Scientist: The target is a 3-hydroxyacyl-ACP dehydratase from Desulfuromonadales. Its site spans a helix end, neighbouring strands and loops.

Target sequence: MSPLRRAIADSARGPVAVHETEQWSQEFAFAPDFLGFSGHFPGYPVVPAVVQVLTAQMLVEAVTGRPLRLTALDNAKFLIQLHPEDVITVRCRQKKVTAAAILYEGTLSVAAGVAASFQLALAEKDAGC

Starting nanobody: QVQLVESGGGLAKPGGSLRLSCVATGTDLRIAKSGWYRQAPGKDRELVAEIAAGSIIRYADSVKGRFTISRDDAKNAVYLQMSDLKSEDTAVYYCNINELKGYRGIGDREDYWGQGTRVTVSS

How do they meet?

Colleague: All structures and binding effects here are predictions; none are measurements. Numbering is sequential along each chain, not an antibody scheme. CDR1 rests on target Val18, CDR2 covers target Trp24, Val63, Thr64 and Arg66, and CDR3 reaches from target Ala9 to Pro67. Each step edits the best design so far, the reference.

Scientist: The K33R, E50F variant and the reference bind about equally. True or false?

Colleague: False; it is predicted to bind worse. Binder Phe50 only packs against target Arg66, where Glu50 forms a salt bridge. Binder Arg33 keeps lysine's hydrogen bond to target Gly65 but brings positive charge near Arg66. Poorer charge pairing is a plausible cause.

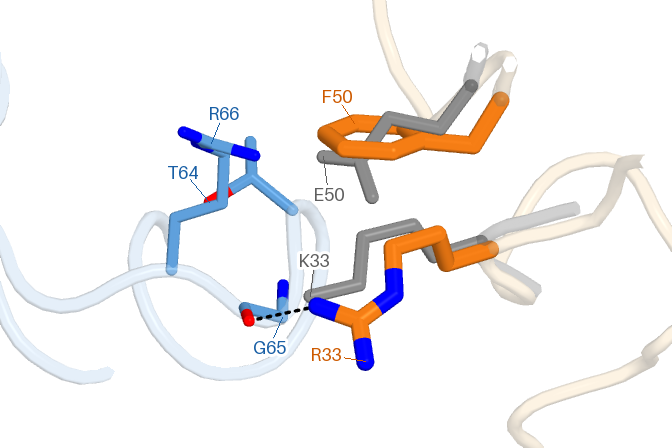
K33R and E50F beside target Gly65 and Arg66, with old side chains gray, new ones orange and target residues blue. Each close-up shows one of several predicted models, with close polar atoms joined by dashes; only those that persist from model to model count as bonds in the text.

Scientist: Which binds more tightly, the A32G, G107Y variant or the reference?

Colleague: The variant, by prediction, so it becomes the reference. Binder Gly32 gains a backbone-to-backbone hydrogen bond with target Val63, perhaps because glycine allows conformations that alanine resists. Binder Tyr107 lies against target Arg6 and Ala9, whereas glycine only grazes Met1. Either edit could be responsible.

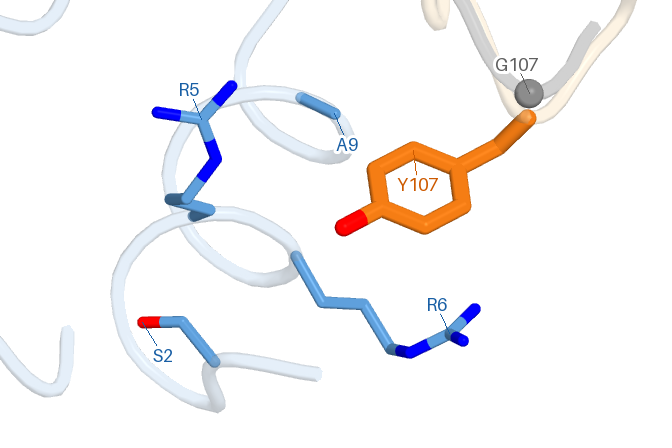
G107Y beside target Arg6 and Ala9.

Scientist: Do I56F, Y103W and Y107G give better affinity?

Colleague: No, poorer predicted affinity. Binder Phe56 adds packing on target Thr64, Leu68 and Glu124, and binder Trp103 adds target Ala12, but Gly107 gives up target Arg6 and Ala9. Extra contact from bigger rings doesn't guarantee a gain.

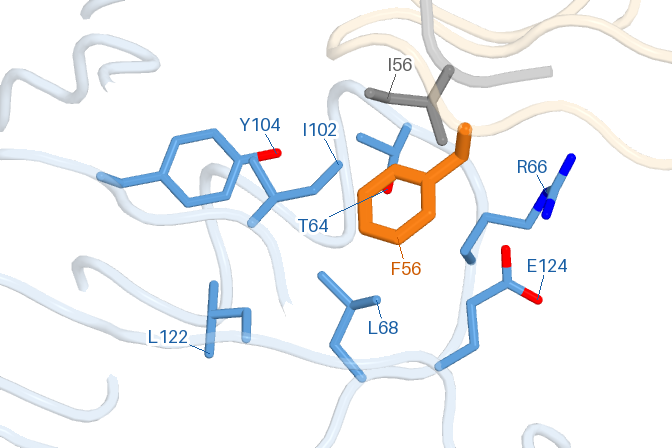
I56F among target Thr64, Arg66, Leu68, Ile102 and Glu124.

Scientist: Imagine changing the reference only by A53F, R104Y and Y107F. How would affinity compare?

Colleague: Predicted affinity is far lower, with no reliable bound structure. In the reference, binder Ala53 nestles against target Trp24 and Val63, and binder Arg104 pairs with target Asp10. Phenylalanine may be too bulky at 53, but that is a guess.

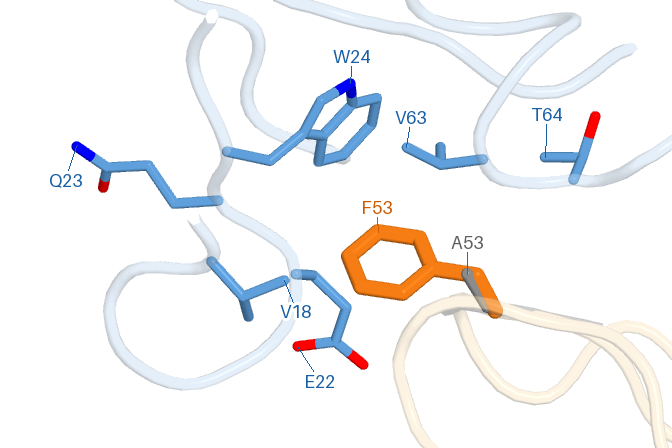
A53F beside target Trp24 and Val63.

Scientist: Would D28N, R104N and R109Q make the binder better?

Colleague: Probably not; it is predicted to be worse. Binder Asn104 loses the salt bridge to target Asp10. Binder Gln109 keeps the hydrogen bond to target Ala62 but stops touching Gly65. Binder residue 28 stays peripheral. The costs can't be separated.

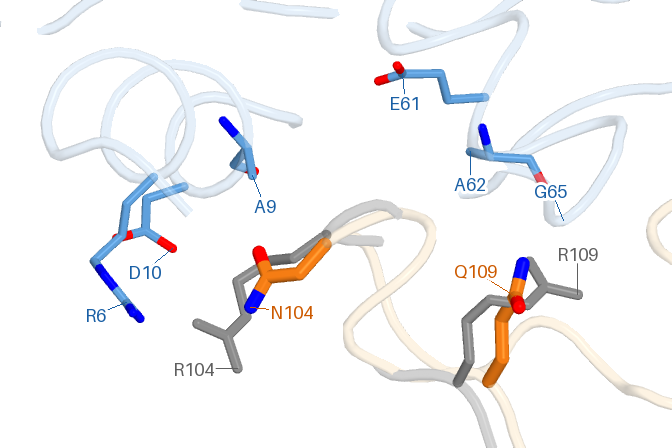
R104N and R109Q near target Asp10, Ala62 and Gly65.

Scientist: True or false: G32S, G54A and Y103P leave binding about equal.

Colleague: False; computed binding is worse. Binder Ser32 loses the bond to target Val63, and binder Ala54 trades a backbone bond with target Gln94 for contact with Trp24. Binder Pro103 still bonds to target Gln26 but lacks tyrosine's packing along target Arg13 to Pro15.

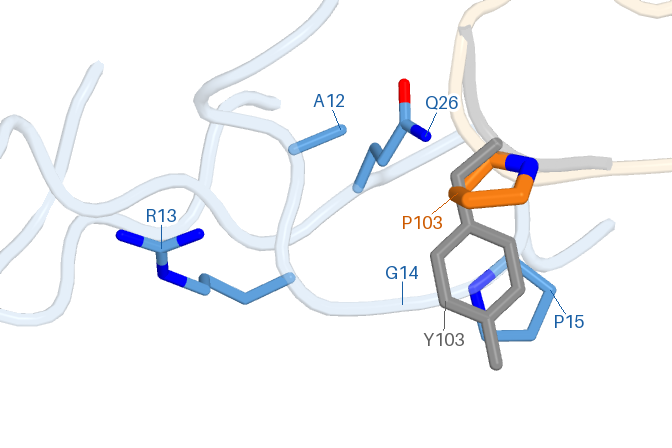
Y103P beside target Arg13, Gly14, Pro15 and Gln26.

Scientist: Compare the L100P, Y107N variant with the reference. Which binds more tightly?

Colleague: The variant is predicted to, and both edits carry forward. Binder Pro100 gives up leucine's contact with target Val16, while binder Asn107 touches target Met1 instead of Arg6 and Ala9. Those contacts hardly explain the gain. It may be indirect: proline restricts the loop, and binder Arg30 gains a backbone bond to target Trp24.

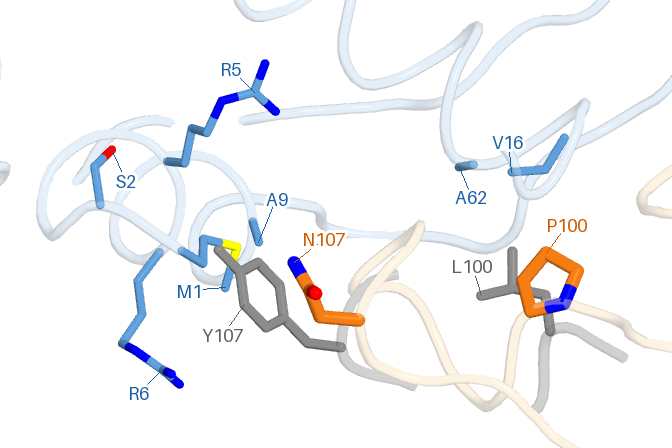
Y107N and L100P with target Met1, Arg6, Ala9, Val16 and Ala62.

Scientist: Do L29V and S55R improve affinity?

Colleague: No, modelled affinity is poorer. Binder Arg55 forms a salt bridge with target Glu22, which serine only brushes, and binder residue 29 has no lasting contact either way. The contacts leave this unexplained.

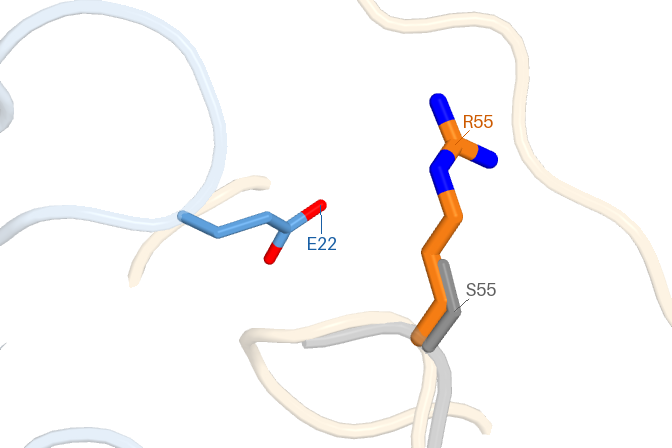
S55R beside target Glu22.

Scientist: Suppose the only differences are G32V, R58Y and P100V. What happens to affinity?

Colleague: It is expected to be much lower, and no dependable binding arrangement emerges. Binder Tyr58 would remove a positive charge near target Arg66, but branched Val32 may disturb the backbone that meets target Val63. That remains an inference.

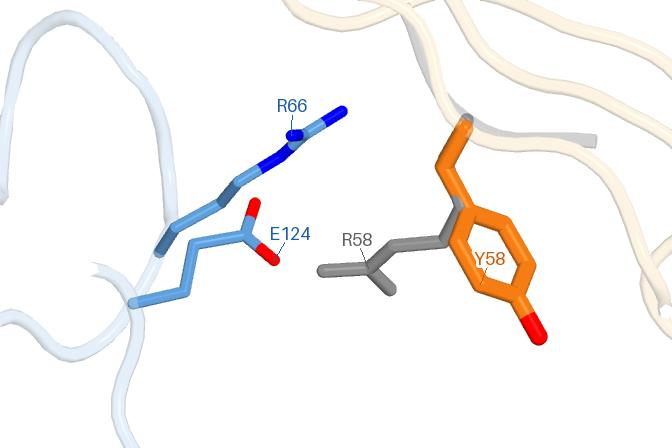
R58Y beside target Arg66 and Glu124.

Scientist: Would G32A, R58K and I106Y help?

Colleague: Probably not; the prediction is far worse. Binder Lys58 gains a salt bridge to target Glu124, and binder Tyr106 covers the same residues as isoleucine. However, backbone bonds from binder residues 32 and 30 to target Val63 and Trp24 disappear, which may outweigh the new bridge.

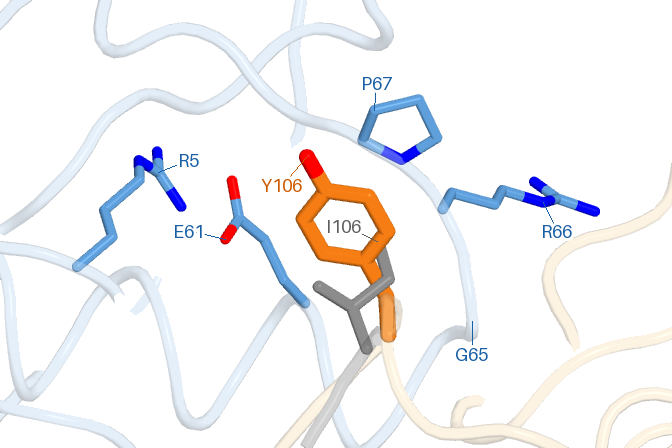
I106Y against target Glu61, Gly65, Arg66 and Pro67.

Scientist: With G32A and I106M, binding about matches the reference. True or false?

Colleague: False; predicted binding is far worse. Binder Met106 keeps isoleucine's partners, yet the same backbone bonds vanish, and binder Ile31 leaves target Val16. The shared G32A is the likely culprit, though both variants also replace binder Ile106.

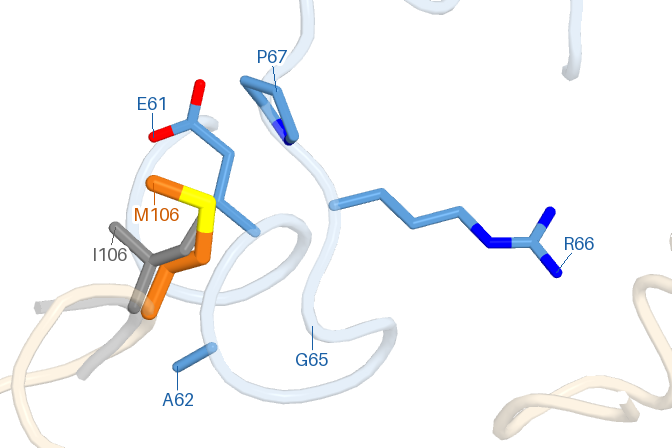
I106M against target Glu61, Gly65, Arg66 and Pro67.

Scientist: Which is tighter, the reference or the G54N, I56D, Y103Q variant?

Colleague: The reference, as computed. Binder Asp56 forms a salt bridge with target Arg66, but loses isoleucine's packing and backbone bond and sits near negative target Glu124. Binder Asn54 swaps target Gln94 for target Thr64 and Tyr104, while binder Gln103 loses target Ala12 and Pro15. Polar contacts seem poor substitutes for that packing.

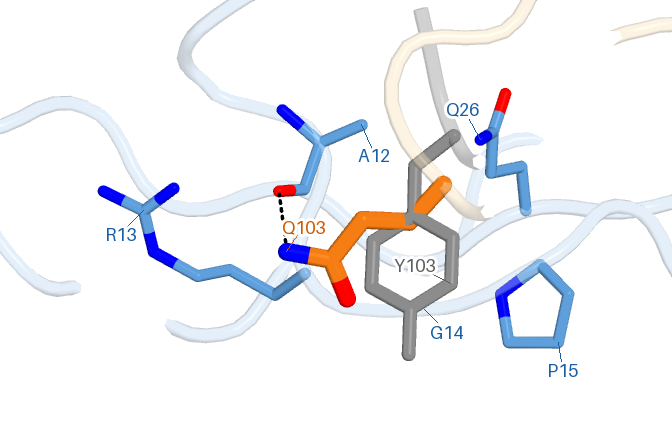
Y103Q beside target Ala12 to Pro15 and Gln26.

Scientist: Do I56M, R58K and R104G give better affinity?

Colleague: Yes, better predicted affinity, making this the reference. Flexible, nonpolar binder Met56 keeps isoleucine's contacts and adds target Thr64 and Glu124. Binder Lys58, still near target Arg66, gains a salt bridge to Glu124. Binder Gly104 gives up the bridge to target Asp10, so that pair appears dispensable here. No edit earns the credit alone.

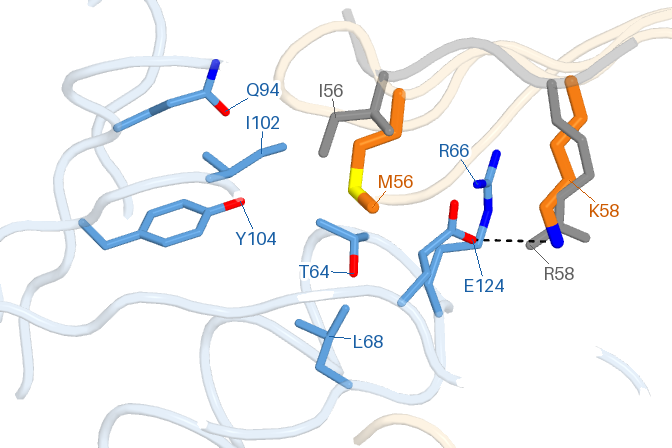
I56M and R58K among target Thr64, Arg66, Ile102 and Glu124.

Scientist: Imagine adding just A52Y and G104E. How would affinity compare?

Colleague: Much lower, in the prediction. Binder Tyr52 leans on target Arg66 rather than alanine's partner Thr64, and binder Glu104 finds no stable partner. Binder Lys33 and Met56 lose their hydrogen bonds to target Gly65 and Arg66, suggesting that the ring pushes this region apart.

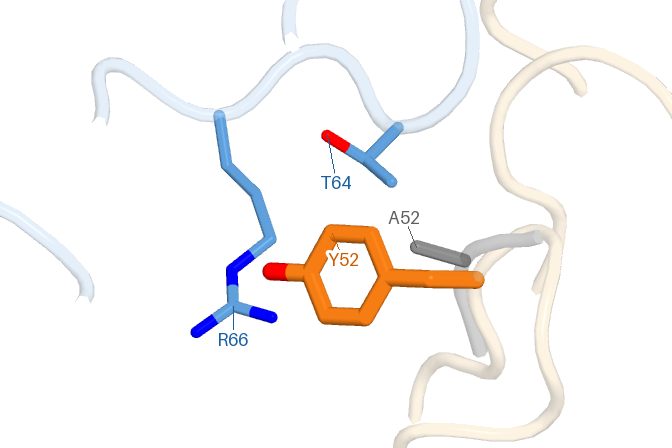
A52Y beside target Thr64 and Arg66.

Scientist: Would D28S, G32H and K33D make it better?

Colleague: Probably not; it is predicted to be far worse, without a trustworthy complex to inspect. The edits replace binder Gly32 and Lys33, which hold the target backbone at Val63 and Gly65, so losing those bonds is a plausible cause.

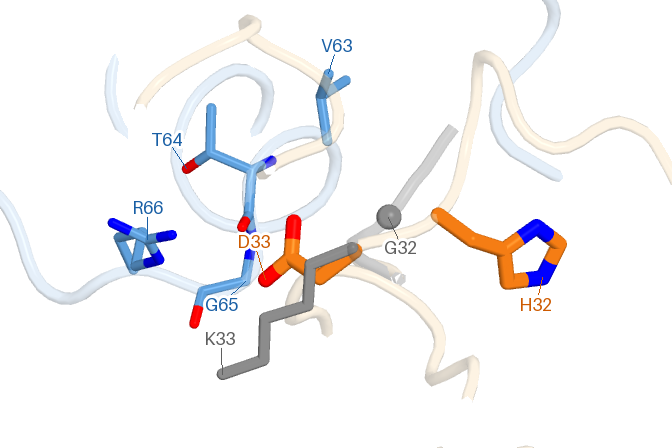
K33D and G32H laid onto the earlier design's pose, beside target Val63 to Arg66.

Scientist: Which design comes out best?

Colleague: The one carrying A32G, I56M, R58K, L100P, R104G and G107N relative to the start. It is predicted to bind far better, with a confidently modelled interface.

Final sequence: QVQLVESGGGLAKPGGSLRLSCVATGTDLRIGKSGWYRQAPGKDRELVAEIAAGSMIKYADSVKGRFTISRDDAKNAVYLQMSDLKSEDTAVYYCNINEPKGYGGINDREDYWGQGTRVTVSS

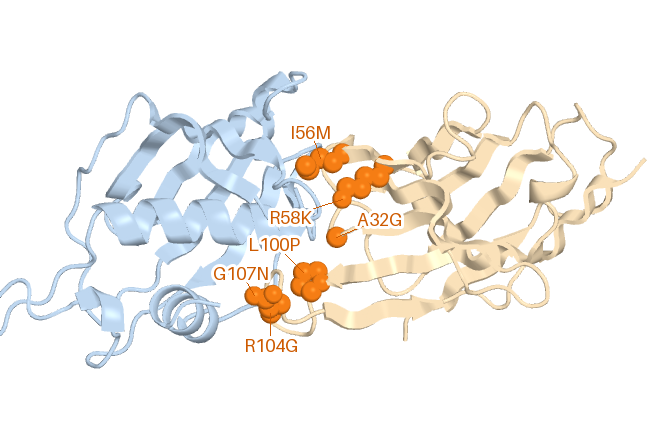
The final complex, with the target pale blue, the binder pale orange and side chains that differ from the start as orange spheres.

Scientist: So what does this target want from a binder?

Colleague: The predictions favor a close fit around target Val63 to Arg66, though grouped edits make each preference an inference. On the binder, that means glycine at 32 and lysine at 33 to bond with the target backbone, and small residues at 52 to 54. They also favor binder Glu50 facing target Arg66, a flexible nonpolar chain at 56 against target Ile102, and lysine at 58 reaching target Glu124.

In CDR3, they favor keeping Tyr103 along target Ala12 to Pro15, Ile106 against target Glu61 and Pro67, and Arg109 bonded to target Ala62. Binder Pro100, Gly104 and Asn107 fit despite little contact.

They argue against any side chain at binder 32, large rings at 52 or 53, and trading backbone hydrogen bonds for a new salt bridge.